The starting design is an 80-residue helical minibinder that rests its third helix against a DUF3081 domain-containing protein from Gammaproteobacteria. All structures and binding effects described here are predictions, and none has been measured.

Target: MEHKVDIQMVLSAFQKIRDNGQQTEEGFELQGVEAISSMDGYSIVMKDGHATLYLNFHNTFQFDSDTQDHAEALLHQIEEIDRNF

Starting design: GLAAYRRELAAFERAVLEAGGDNPDFERFFREAKRYIQSLIRNANTPEIRKELRITAMWLRIQVRAYESRVEEAKRRAAQ

The predicted pose of the binder on its target:
Amino acid sequence: MEHKVDIQMVLSAFQKIRDNGQQTEEGFELQGVEAISSMDGYSIVMKDGHATLYLNFHNTFQFDSDTQDHAEALLHQIEEIDRNF
Amino acid sequence: GLAAYRRELAAFERAVLEAGGDNPDFERFFREAKRYIQSLIRNANTPEIRKELRITAMWLRIQVRAYESRVEEAKRRAAQ
Repeated sequence: MEHKVDIQMVLSAFQKIRDNGQQTEEGFELQGVEAISSMDGYSIVMKDGHATLYLNFHNTFQFDSDTQDHAEALLHQIEEIDRNF
Repeated sequence: GLAAYRRELAAFERAVLEAGGDNPDFERFFREAKRYIQSLIRNANTPEIRKELRITAMWLRIQVRAYESRVEEAKRRAAQ
């Protein structure tokens, strides 16, 4: 996955999911994206049913998905949440 | 600066793990640290430094909320 990811946008969307989403067992979910922080708060996970985005406090990221289209769809939905909430 | 901020967060994490509970002084500390970082952002002379400080402040918020979640969970377990 070679896409450039806007770290500030992802962290903004993370906060919006926590602020506007429904609580889940591990975090919060809004508009099909679940947002989870590690117990120490030094990393976050954002996922839908097809792809997972990991981001750590060094501001490095990694996608885990079967296809690039799945990773792009997750990122697009994260951007939509940041734009709309 | 940023190194001092990161050291304070590490010390906070250690204190939470050792104490295993709610600490109102720590909430004040976090609010004051956040206020200080926001002041640096307002006074930053370059957009790049300002952006880095904003990202650091967003991570601080995540870390404070992770702490709050652990404290709340510890209170629930103690009430059982």

The binder's Ile55 and Met58 lie along a target helix near Gln8, while its Trp59 and Ile62 cover a largely hydrophobic patch that includes target Leu11, Phe14, Tyr42, Ile44 and Phe57. Binder Gln63 and Arg70 meet the target loop around Met39 and Gly41, and binder Arg65 pairs with target Asp19. Each mutant carries swaps in the binder and is compared with the parent sequence, the best design so far.

Q: What happens with glutamine in place of Glu13 and leucine in place of Arg70?

A: Predicted binding is essentially unchanged, and the parent stays. Position 13, on the first helix, only grazes the target either way. Leucine cannot keep Arg70's hydrogen bond to the backbone of target Met39, and binder Arg65 loses its bond to target Gln15. Neither bond seems essential here.

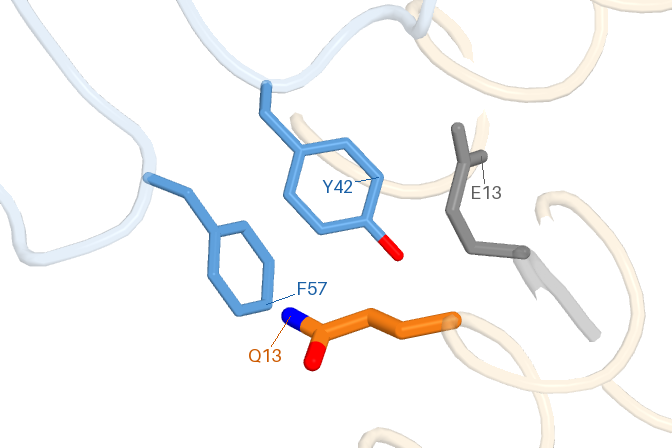
Glutamine in place of Glu13 near target Tyr42 and Phe57, with the old binder laid onto the new pose, the old side chain gray, the new one orange and target residues blue. Only one of the repeated predictions is pictured each time, with dashes for its possible hydrogen bonds; the text counts only contacts that most of the models share.

Q: What about aspartate in place of Gln63 and glutamate in place of Arg65?

A: These swaps are expected to reduce affinity sharply. The shorter Asp63 loses target Tyr42 and only brushes Gly41. Glu65 forms a salt bridge with target Arg18 but sits near the like-charged Asp19. Either swap could be responsible.

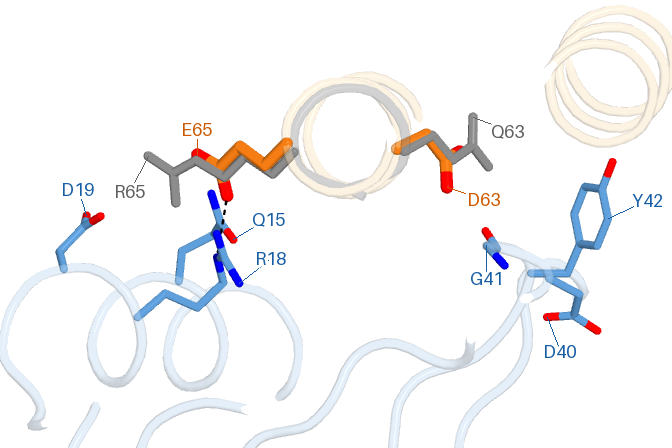
Aspartate in place of Gln63 and glutamate in place of Arg65, with target Arg18, Asp19, Gly41 and Tyr42.

Q: How does a mutant fare with arginine in place of Glu13 and asparagine in place of Trp59?

A: It is far less likely to bind, by the model, and has no reliable placement. Trp59 spans target Leu11, Tyr42, Ile44 and Phe57, a surface that small, polar asparagine could hardly cover. That makes it a likelier cause than the peripheral swap at 13.

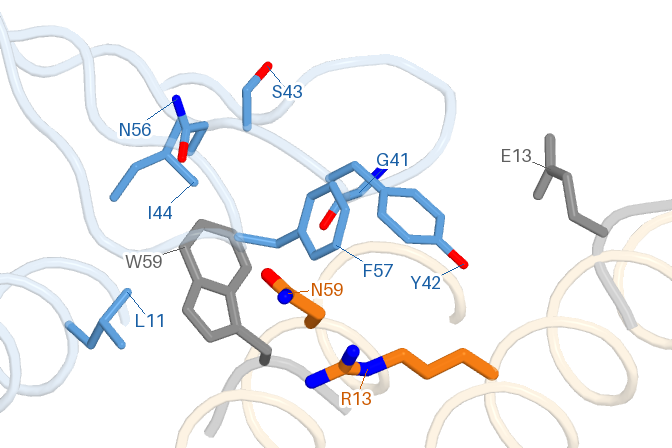
Asparagine in place of Trp59 and arginine in place of Glu13, laid onto the parent's pose with target Leu11, Tyr42 and Phe57.

Q: What follows from tyrosine in place of Arg54 and leucine in place of Ile62?

A: The pair is computed to be strongly unfavorable, with no dependable docking. Arg54 only skims target Gln8, whereas Ile62 nestles against target Phe14, Gly41 and Ile44. Isoleucine's branching may matter there, though the new tyrosine could also interfere.

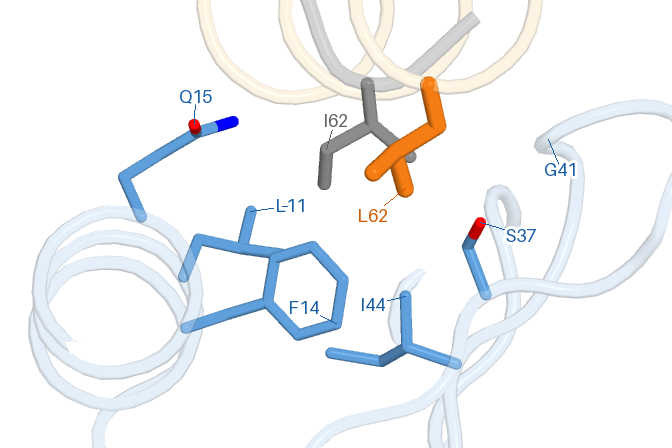
Leucine in place of Ile62, laid onto the parent's pose with target Phe14, Gly41 and Ile44.

Q: And serine in place of Ile62, with aspartate in place of Gln63?

A: This is predicted to diminish binding greatly, leaving the pose unresolved. Serine gives up the hydrophobic bulk facing target Phe14 and Ile44, and aspartate brings a negative charge near target Asp40. Both are plausible costs.

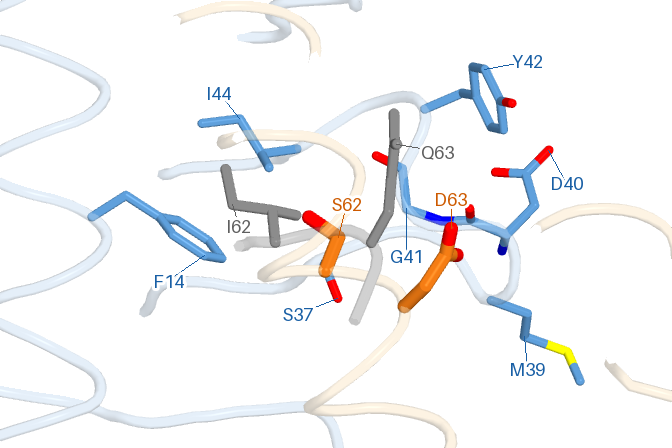
Serine in place of Ile62 and aspartate in place of Gln63, laid onto the parent's pose with target Phe14, Asp40 and Ile44.

Q: What is the effect of leucine in place of Met58 and valine in place of Gln63?

A: Together they are expected to enhance affinity, and this mutant becomes the parent sequence. Leu58 keeps target Gln8 and Leu11 while releasing Ser12. Val63 retains target Gly41 and Tyr42 and adds Phe57, which binder Glu13 and Val16 now also reach. Fuller burial of that ring may explain the gain.

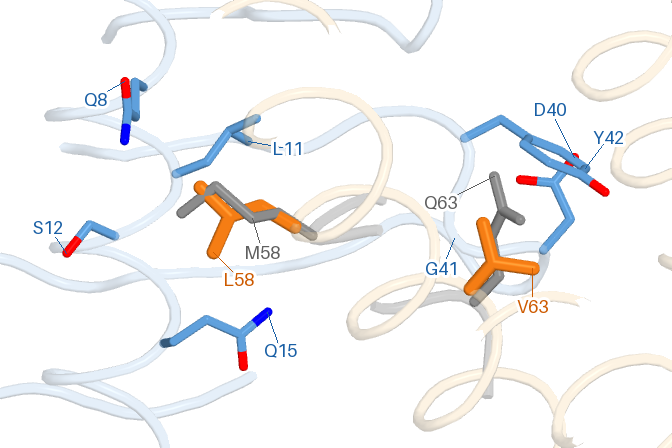
Leucine in place of Met58 and valine in place of Gln63, with target Gln8, Leu11, Gly41 and Tyr42.

Q: What comes of glutamate in place of both Val16 and Ala66?

A: The change is expected to hurt. Val16 touches target Phe57 and makes a backbone hydrogen bond to target Tyr42, but Glu16 holds neither, and binder Leu17 loses both rings too. Glu66 gains a hydrogen bond to target Ser37, apparently too little to compensate.

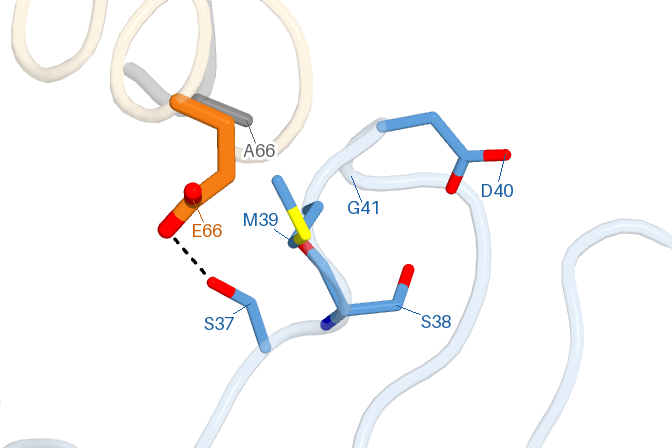
Glutamate in place of Ala66, with target Ser37, Asp40 and Gly41.

Q: How about arginine in place of Leu17 and serine in place of Ile62?

A: By the model, binding becomes much less likely, and no clear pose emerges. Leu17 lies against target Tyr42 and Phe57, while Ile62 meets target Phe14 and Ile44. Making both polar probably strips away too much hydrophobic contact.

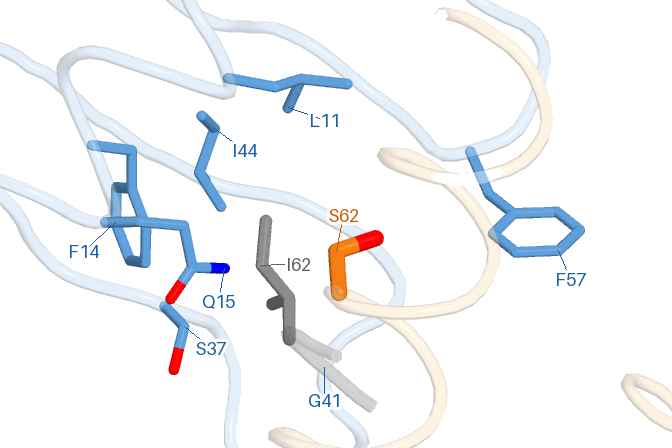
Serine in place of Ile62, laid onto the parent's pose with target Leu11, Phe14 and Ile44.

Q: What do lysine in place of Arg65 and isoleucine in place of Ala66 do?

A: They are predicted to diminish binding severely. Lysine keeps the charge but not the links to target Gln15 and Asp19. Ala66 sits against target Asp40, whereas Ile66 only skims that loop, and binder Ile62 loses target Ile44. The bulkier residue may prop the helix away.

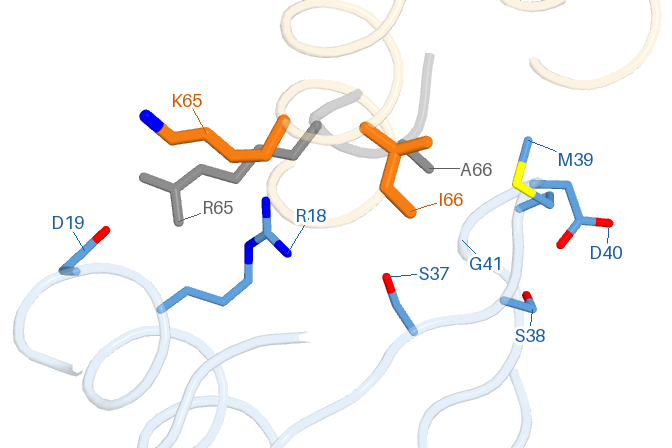
Lysine in place of Arg65 and isoleucine in place of Ala66, with target Arg18, Asp19 and Ser37 through Gly41.

Q: What happens with arginine in place of Lys51 and leucine in place of Ile55?

A: The combination is computed to be unfavorable. Arg51 lacks the lysine's salt bridge to target Asp6. Leu55 still meets target Ile7 and Gln8, but binder Val16 and Leu17 leave target Phe57. Even conservative swaps seem able to disturb distant contacts.

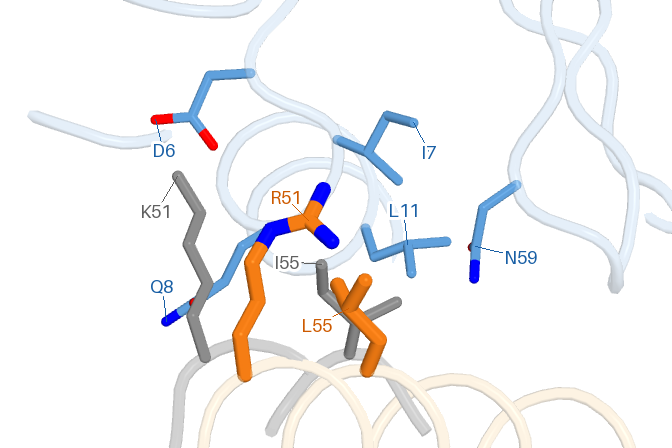
Arginine in place of Lys51 and leucine in place of Ile55, with target Asp6, Ile7 and Gln8.

Q: What about glutamine in place of Leu58 and tyrosine in place of Trp59?

A: A steep drop in affinity is expected, and the binder's position becomes uncertain. Both original residues cover target Leu11. The new amide and hydroxyl may be costly to bury there, though their effects cannot be separated.

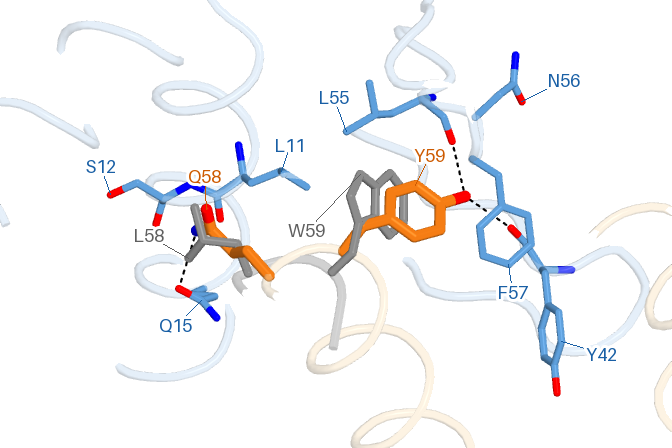
Glutamine in place of Leu58 and tyrosine in place of Trp59, with target Leu11, Tyr42 and Phe57.

Q: How does the design respond to leucine in place of Arg50 and phenylalanine in place of Trp59?

A: The swaps are predicted to boost binding greatly, and both pass into the parent sequence. Phe59 covers the same target residues as tryptophan, without the hydrogen bond to target Asn59. The binder shifts: first-helix contacts fall away, and Asp25, Phe26 and Phe29 of its second helix meet target Asp40 and Gly41. The smaller ring may permit this seating, though Leu50, with no lasting target contact, could contribute indirectly.

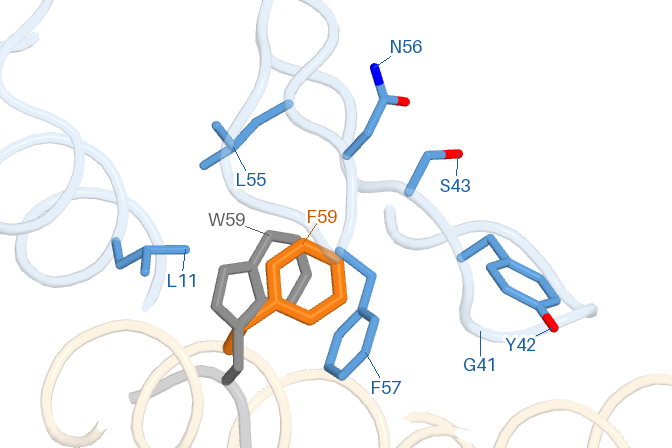
Phenylalanine in place of Trp59, with target Leu11, Tyr42, Leu55 and Phe57.

Q: What follows from serine in place of Glu52 and aspartate in place of Arg65?

A: The computed effect is about neutral, so the parent is kept. Ser52 loses the hydrogen bond to target Asn59. Asp65 trades a salt bridge with target Asp19 for one with target Arg18, suggesting that this position can use either charge in this pose.

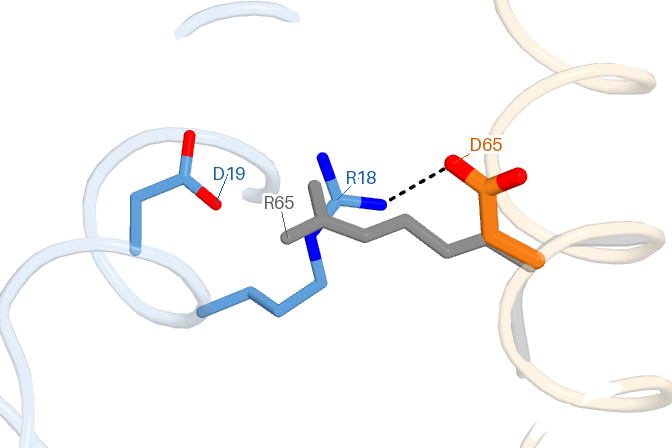
Aspartate in place of Arg65, with target Arg18 and Asp19.

Q: And threonine in place of Asp25, with tyrosine in place of Phe26?

A: These are expected to hurt badly. Thr25 still touches target Asp40, but the ring at 26 moves from target Gly41 to Met39, and binder Arg70 loses a hydrogen bond to target Ser37. The hydroxyl may fit poorly, although these modest changes do not fully explain the drop.

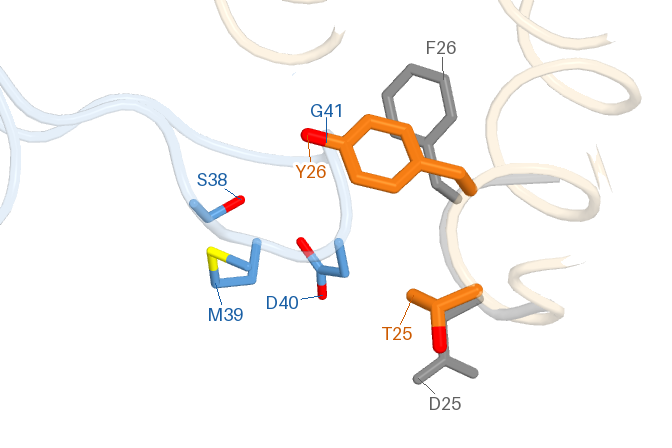
Threonine in place of Asp25 and tyrosine in place of Phe26, with target Met39, Asp40 and Gly41.

Q: What comes of glutamine in place of Val63 and leucine in place of Glu68?

A: The pair is computed to be favorable and is carried forward. Val63 merely rests against target Gly41, while the restored glutamine also hydrogen-bonds to target Ser37 and the backbone of Gly41 and Ser43. These bonds probably outweigh binder Phe59's lost contact with target Ile44. Position 68 stays clear of the target, but an indirect role remains possible.

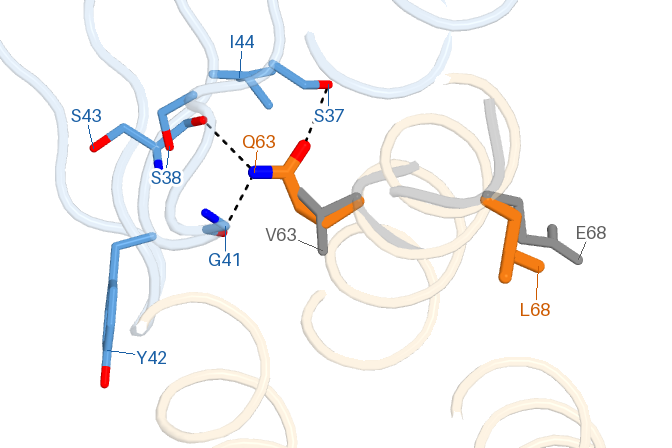
Glutamine in place of Val63 and leucine in place of Glu68, with target Ser37, Gly41 and Ser43.

Q: What is the effect of arginine in place of Phe26 and tyrosine in place of Ala66?

A: The mutant is much less likely to bind, by the model. Arg26 hydrogen-bonds to target Ser37 and the backbone of Ser38 and Met39, and Tyr66 to the backbone of target Glu26. However, binder Arg70 loses its backbone bonds to target Ser37 and Ser38. The newcomers may crowd the loop and displace existing contacts.

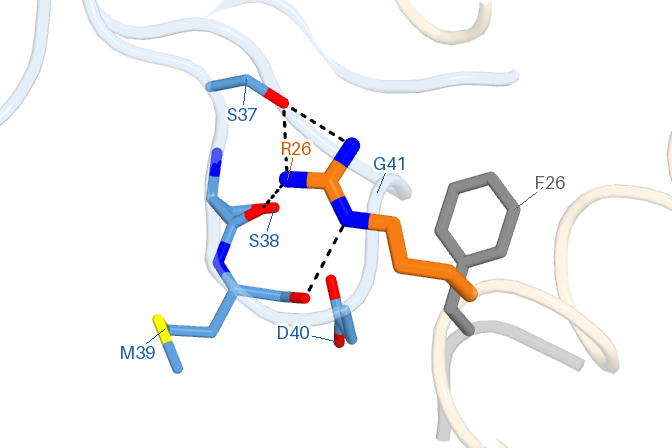
Arginine in place of Phe26, with target Ser37, Ser38, Met39 and Gly41.

The best design overall keeps Leu50, Leu58, Phe59 and Leu68, with position 63 back at glutamine. It has a confidently modelled interface and is predicted to bind far better than the start.

Final design: GLAAYRRELAAFERAVLEAGGDNPDFERFFREAKRYIQSLIRNANTPEILKELRITALFLRIQVRAYLSRVEEAKRRAAQ

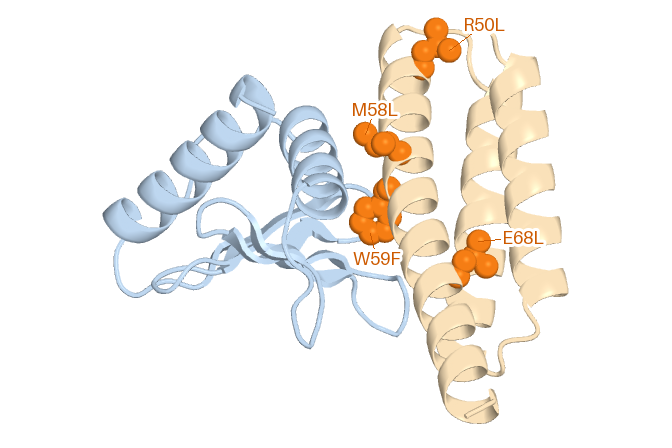
The whole final complex, with the target pale blue, the binder pale orange and side chains that differ from the start as orange spheres.

The predictions favor a hydrophobic center, with binder Leu58, Phe59 and Ile62 covering target Leu11, Phe14, Tyr42 and Phe57. The binder's second helix adds Phe26 against target Gly41, and Phe29 and Tyr36 against target Phe57. At the target's Ser37 to Ser43 stretch, they favor hydrogen bonds from binder Gln63 and Arg70 beside a small Ala66. Binder position 65 needs no fixed charge, although its glutamate and lysine mutants fare poorly.

Because the swaps come in pairs, the cautions are inferences. The predictions argue against polar groups at binder positions 58, 59 and 62, leucine at 62, aspartate at 63, bulk at 66, and replacing Phe26 with tyrosine or arginine.